User: What is the target?

Reply: It is Mediator of RNA polymerase II transcription subunit 26 from Obtectomera, possibly just one domain of it.

User: These are the sequences, with the binder, a nanobody, numbered sequentially along its chain.

Target: MSNNAHELSNRLLNALDNNYNVVDMHTVNEIISVLERINITKELLETTRLGKHVNELRRKTTDPTLARRAKVLVKRWRDLVIPSVASPGHTGTMIN

Starting nanobody: QVQLVESGGGLVQAGDSLRLSCAASGRTSSIKSAAWFRQAPGKEREFVAAIRWSDGITYYADSVRGRFTISKDNAKNTVNLRMNSLKSEDTAIYYCAADTLAPTEDNKFTWDYQYWGQGTQVTVSS

Backbone model:
């Protein structure tokens, strides 16, 4: 299985229909397993749109295990692209 | 397809207001969400504000909440950012972004948007 992020994205989308419903669960699970193991860069996440694709998969799937795996993966990627230092803007953090 | 062009950037003084506009063309009726991002020199592109088409709900980065307002004008096919009480920290290239898929609940990431403008420079001097 290729670790090329663009190929992984294309293979994932080919295992889904146009509404992100799973067509080939075996391939989806294989691709998600690869994505869990690799260190994808911010630039590749942006160009492949894998963050969008995997989050839509999370929202649409009826398989609770797949949904949980997708949620963890999306959270990891969101943490990767969010600045670790507070914005220099002077607006404080919203507290409940 | 959708094309986006930003305008309204320029040099202003701290405390001033400025209005950015993002003109959309092409298949504009298919837009479901839009946003502004910005990138200061030497920093990562960061989320500023977003608007959802279906219900008009808006989202803001903490650093701009209360000072900036995102809005849309369907008649003109524009997405606007009114920036009040500008600070030197707001100096950046501002990018308009849009997407034609239903927005996620966390609409603040670059991968949420397929279409991007080329950016407009905002410089805030003290």
């Amino acid at each position: 299985m290729s670790n090329n992020a663009h190929e992984l994205s294309n293979r994932l989308l080919n295992a889904l229909d146009n509404n992100y419903n799973v067509v080939d669960m075996h391939t989806v699970n294989e691709i998600i397993s690869v994505l869990e193991r690799i260190n994808i860069t911010k630039e590749l996440l942006e160009t492949t749109r894998l963050g969008k694709h995997v989050n839509e998969l999370r929202r649409k799937t009826t398989d609770p295990t797949l949904a949980r795996r997708a949620k963890v993966l999306v959270k990891r990627w969101r943490d990767l692209v969010i600045p670790s230092v507070a914005s220099p803007g002077h607006t404080g953090t919203m507290i409940n | 397809q959708v094309q986006l062009v930003e305008s309204g950037g320029g040099l202003v003084q701290a405390g001033d207001s400025l209005r950015l506009s993002c003109a959309a063309s092409g298949r504009t009726s298919s837009i479901k969400s839009a946003a502004w991002f910005r990138q200061a020199p030497g920093k990562e592109r960061e989320f500023v504000a977003a608007i959802r088409w279906s219900d008009g709900i808006t989202y803001y980065a903490d650093s701009v909440r209360g000072r900036f307002t995102i809005s849309k004008d369907n008649a003109k096919n524009t997405v606007n950012l009114r920036m009040n009480s500008l600070k030197s920290e707001d100096t950046a290239i501002y990018y308009c972004a849009a997407d034609t898929l239903a927005p996620t609940e966390d609409n603040k990431f670059t991968w949420d948007y397929q279409y991007w403008g080329q950016g407009t420079q905002v410089t805030v001097s003290s």

Where is the site?

Reply: It spans the target's helical residues Lys42, Leu45, Glu46, Gly51, Lys52, Glu56, Arg59, Trp77, Arg78 and Val81, plus loop residues Asn18, Tyr20, Arg49 and Ile82. All structures and rankings here come from computation, not from measured binding.

User: What do F109L and Y113T, in the nanobody's CDR3 loop, do together?

Reply: This variant ranks lower than the starting nanobody, which remains the working design. Binder Phe109 rests against the target's Arg78, Val81 and Ile82, while Tyr113 grazes Arg49. The variant has no reliable pose, and either lost ring could be responsible.

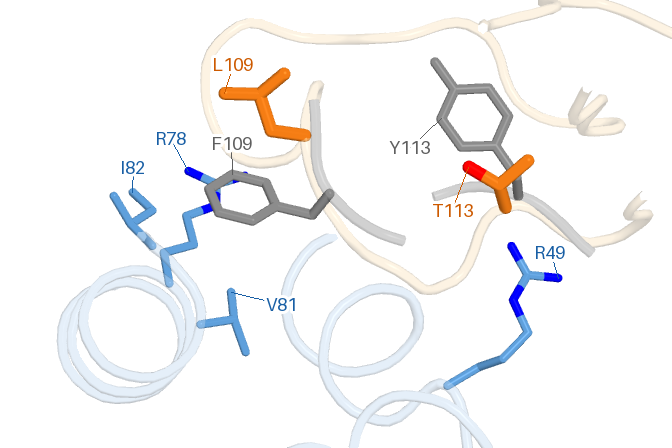
F109L and Y113T are overlaid on the earlier pose near target Arg49, Arg78, Val81 and Ile82, with old side chains gray, new ones orange and target residues blue. Only one of the repeated predictions is pictured each time, with dashes for its possible hydrogen bonds; the description keeps to bonds found in a majority of the models.

User: And T110K, also in CDR3?

Reply: It ranks higher and becomes the working design. Binder Thr110 hardly reaches the target's Glu46, whereas the longer, positive lysine forms a salt bridge with it, which probably explains the gain.

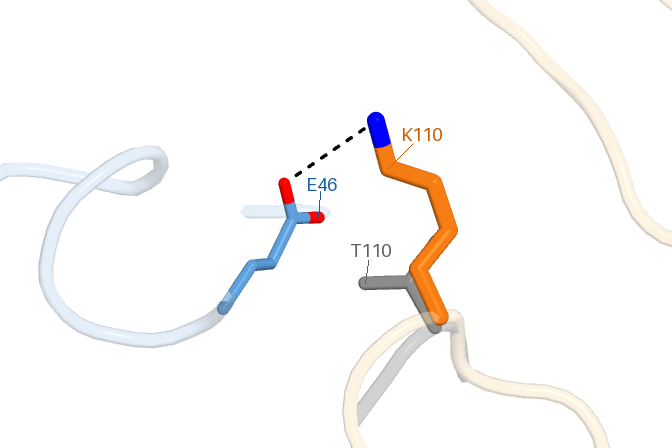
T110K is shown with target Glu46.

User: What about L101F with F109Y?

Reply: The pair ranks higher, and both substitutions are carried forward. Binder Leu101 lies against target Lys52; the broader phenylalanine also reaches Tyr20. Tyr109 keeps Phe109's partners. The pose shifts, adding a salt bridge from binder Asp99 to Lys52 but losing Ala102's backbone hydrogen bond to Lys52 and Glu105's bridge to Arg59. This variant cannot apportion the credit.

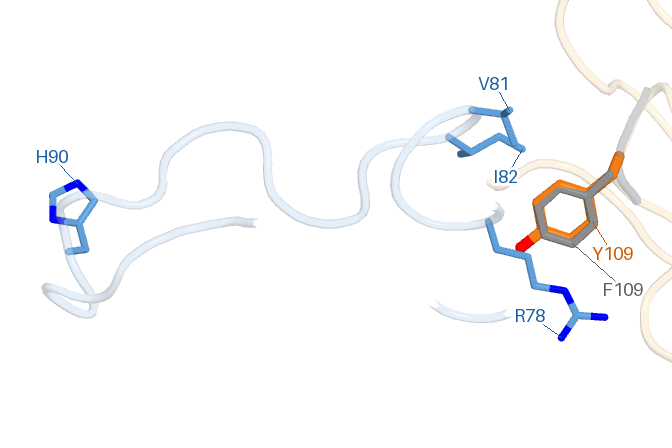
F109Y is shown with target Arg78, Val81, Ile82 and His90.

User: How does D106E fare?

Reply: Its rank is about level, so the working design keeps Asp106. That CDR3 aspartate has no steady partner, while the longer glutamate, in a shifted pose, lies against target Arg78 and forms a salt bridge. An added charge pair evidently need not help.

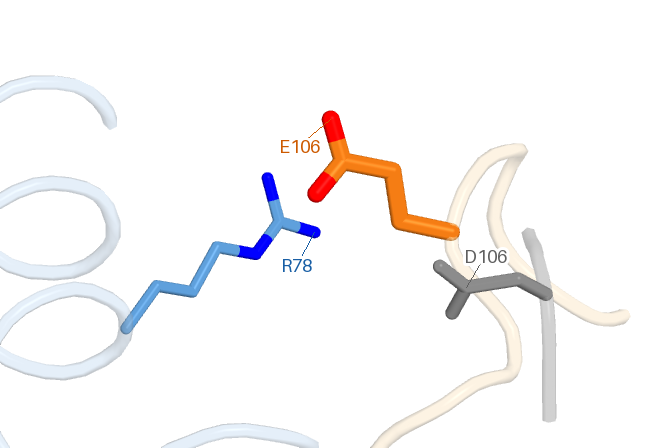
D106E is shown with target Arg78.

User: And Q114D?

Reply: It ranks far lower. Binder Gln114, in CDR3, only brushes target Arg49. An acid might seem to suit that neighbor, yet no dependable pose emerges, and so faint a contact does not explain why.

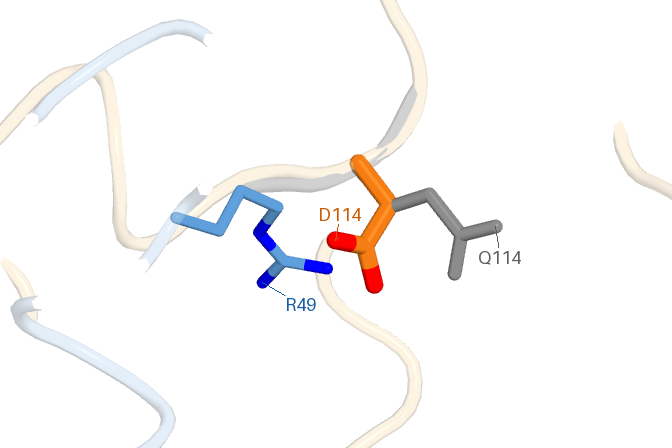
Q114D is overlaid on the earlier pose beside target Arg49.

User: What happens with F101D?

Reply: The variant ranks lower. In a shifted pose, the binder's aspartate touches target Lys52 and forms a salt bridge with it, but loses Tyr20. The charge pair apparently cannot replace a ring spanning both.

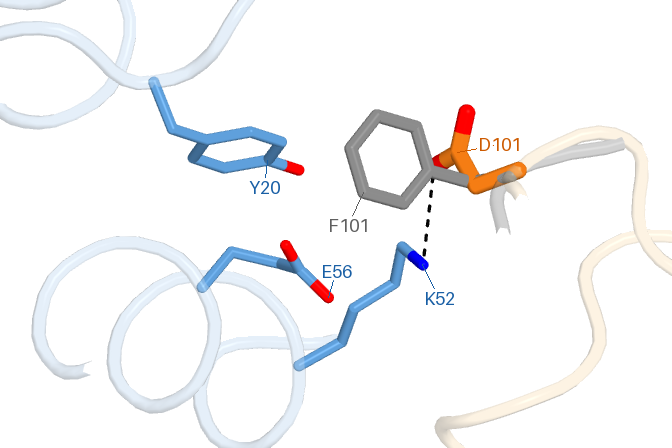
F101D is shown with target Tyr20, Lys52 and Glu56.

User: What about T104Y with D112W?

Reply: Together they rank far lower. In the working design's CDR3, Thr104 rests on target Arg59 and Asp112 skims Arg49. With two bulky rings there, the pose is uncertain. Crowding or the lost charge could contribute, but the substitutions cannot be separated.

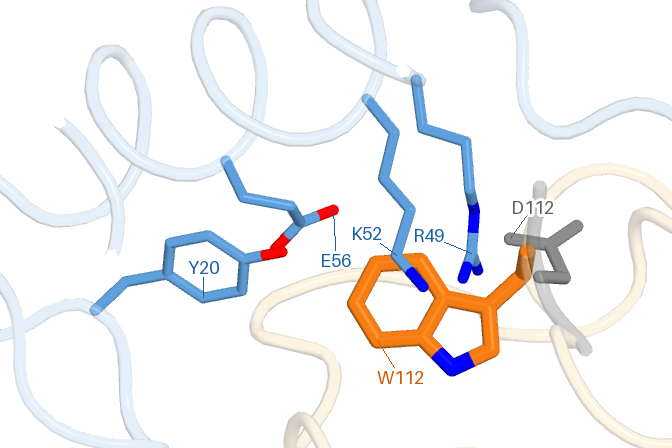
D112W is shown with target Tyr20, Arg49, Lys52 and Glu56.

User: And D112E alone?

Reply: This ranks far lower, without a trustworthy pose. Glutamate keeps the negative charge near target Arg49 and adds just one carbon. Aspartate's light contact doesn't explain the drop; its exact geometry may support the binder's loop.

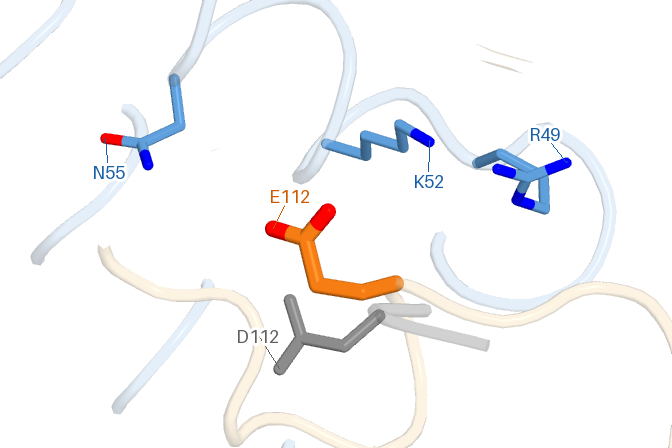
D112E is shown with target Arg49, Lys52 and Asn55.

User: How do F101Y and Y109V do?

Reply: They rank far lower. Binder Val109 retains the target's Arg78, Val81 and Ile82, but the pose shifts and Tyr101 sits on Arg59 instead of Tyr20 and Lys52. Binder Asp99 trades its bridges to Arg49 and Lys52 for one to Arg59. Binder Trp111 gains Asn55 but loses its backbone hydrogen bond to Arg49, and framework Glu44 approaches the like-charged target Glu46. This rearrangement probably costs rank, whichever substitution drives it.

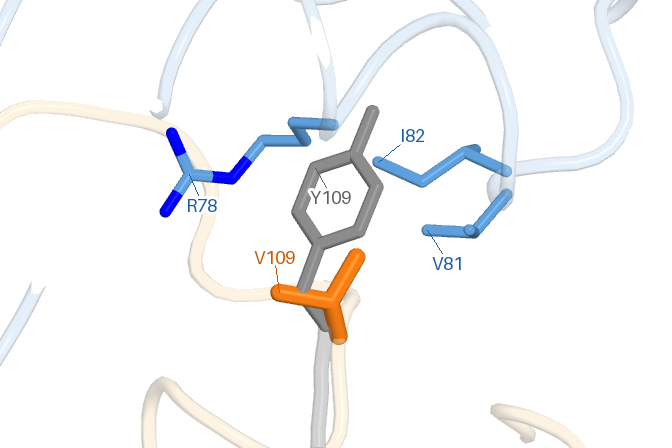
Y109V is shown with target Arg78, Val81 and Ile82, the old binder overlaid on the new pose.

User: What about D112T with Q114Y?

Reply: The combination ranks far lower. Both original binder residues lightly touch target Arg49, and the variant cannot be placed reliably. Each position is sensitive when changed alone, so either could account for it.

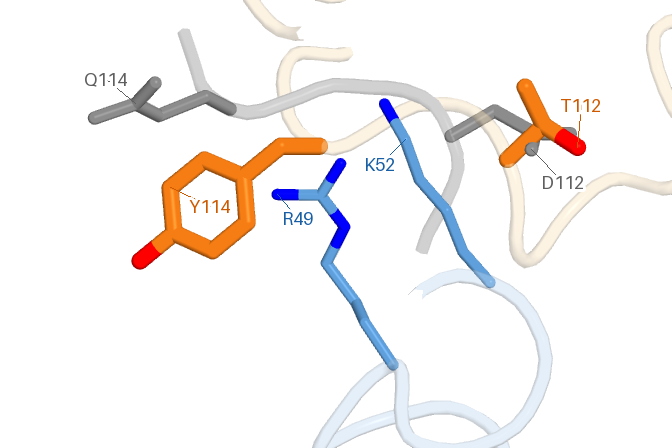
D112T and Q114Y are shown with target Arg49 and Lys52.

User: And Y113Q with Q114D?

Reply: These rank far lower, with no reliable pose to replace the binder's two glancing contacts with target Arg49. Q114D alone already does this, leaving the effect of Y113Q unknown.

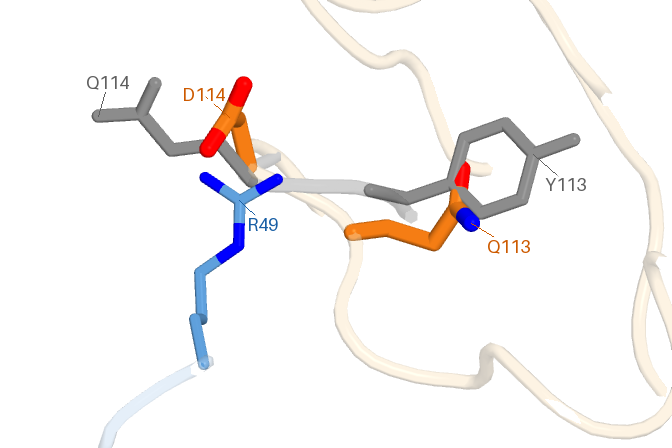
Y113Q and Q114D are overlaid on the earlier pose beside target Arg49.

User: What does T104K do?

Reply: It ranks far lower, and its placement is uncertain. Binder Thr104 lies against target Arg59, where a long, positive lysine might be crowded or repelled. Limited room would also fit the variant containing Tyr104.

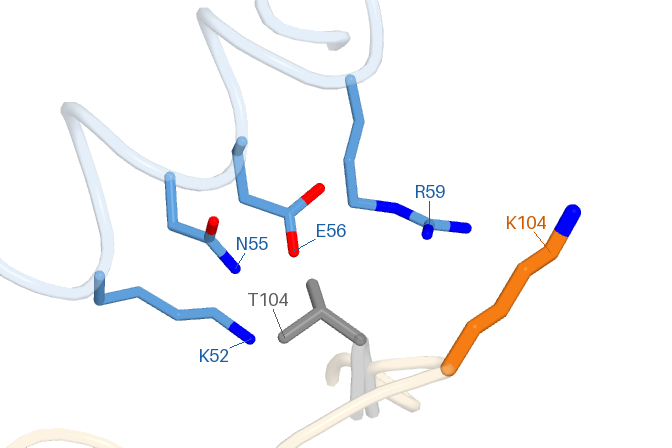
T104K is overlaid on the earlier pose near target Lys52, Asn55, Glu56 and Arg59.

User: How about E105W?

Reply: That variant ranks lower. Binder Glu105, in CDR3, forms salt bridges with target Arg58 and Arg78, whereas tryptophan finds no steady partner. The pose shifts and binder Asp106 settles against Arg78, apparently too little to compensate.

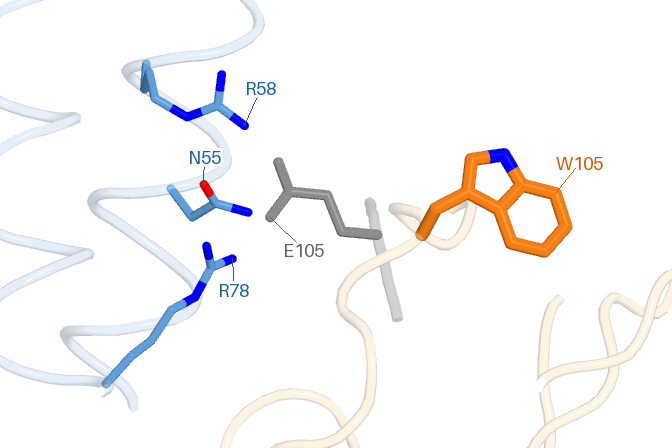
E105W is shown with target Asn55, Arg58 and Arg78.

User: And K110Y?

Reply: It ranks far lower, lacking a dependable pose. Binder Lys110 both lies against target Glu46 and pairs with its charge. Neutral tyrosine, like the original threonine, cannot form that bridge, suggesting the positive charge matters.

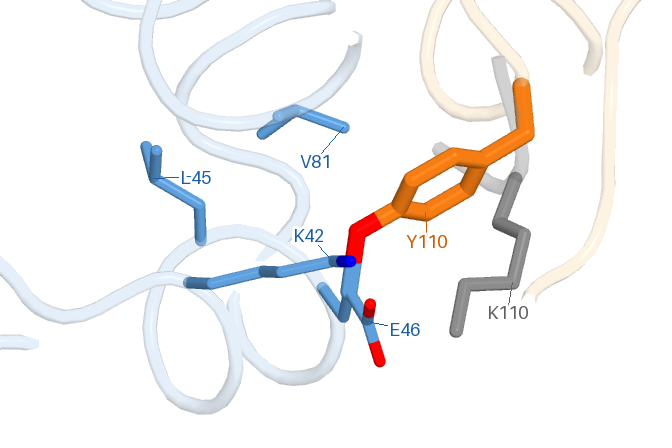
K110Y is shown with target Lys42, Leu45, Glu46 and Val81.

User: What happens with P103V?

Reply: The variant ranks higher and becomes the working design. Neither proline nor valine at this CDR3 position touches the target steadily, but the pose shifts and binder Trp111 gains side-by-side contact with target Arg49. Removing proline's backbone constraint may let the loop settle better.

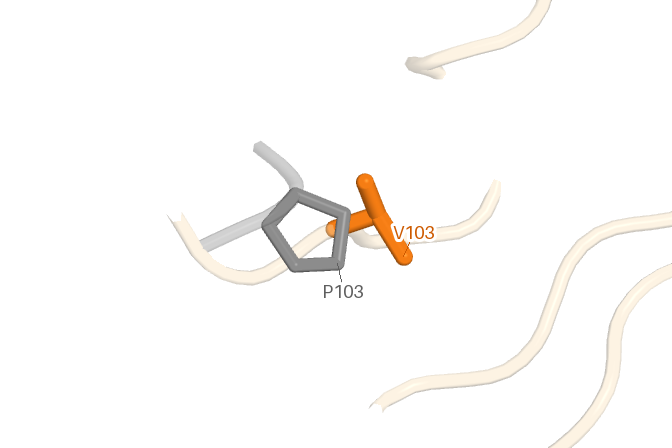
P103V is shown, with no target residue close enough to draw.

User: And F101L?

Reply: Restoring leucine ranks far lower. It keeps target Lys52 but exchanges Tyr20 for Glu56, and in the shifted pose binder Trp111 loses target Leu45. This single substitution supports a real role for Phe101 in the predictions, perhaps in holding the loop in place.

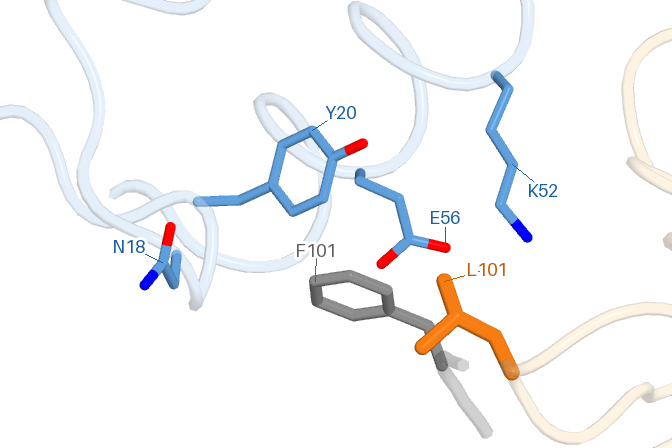
F101L is shown with target Asn18, Tyr20, Lys52 and Glu56.

User: Which design is best overall?

Reply: The one carrying L101F, P103V, F109Y and T110K. It ranks far higher than the start, though its predicted interface is only moderately confident.

Final nanobody: QVQLVESGGGLVQAGDSLRLSCAASGRTSSIKSAAWFRQAPGKEREFVAAIRWSDGITYYADSVRGRFTISKDNAKNTVNLRMNSLKSEDTAIYYCAADTFAVTEDNKYKWDYQYWGQGTQVTVSS

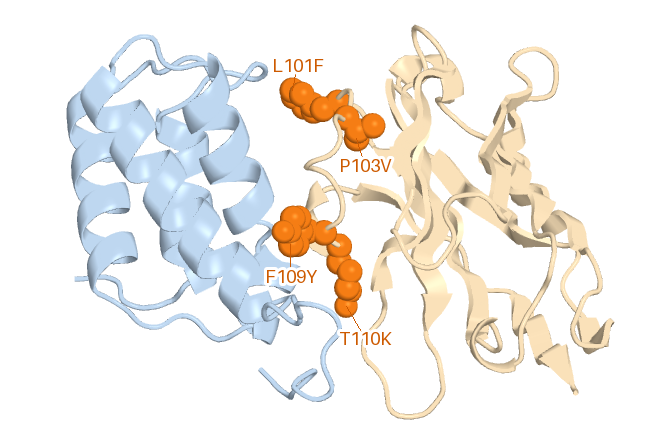
The final complex shows the target in pale blue, the binder in pale orange and side chains differing from the start as orange spheres.

User: What does this target want from a binder?

Reply: The predictions favor an interface led by CDR3, with aromatic residues flanked by complementary charges. Binder Trp111, never substituted, covers the target's Leu45, Arg49, Gly51, Lys52, Trp77, Arg78 and Val81. Phe101 spans target Tyr20 and Lys52. Tyr109 covers target Arg78, Val81 and Ile82, though its own contribution is never isolated.

Binder Lys110 pairs with target Glu46, Asp99 with Arg49 and Lys52, and framework Glu44 with Lys42. The backbones of Trp111 and Asp112 hydrogen-bond to target Arg49.

On the binder, the predictions also favor valine over proline at 103 and keeping Thr104, Glu105, Asp112 and Gln114. They argue against leucine or aspartate at 101, losing the positive charge at 110, and treating lightly touching residues as free to change.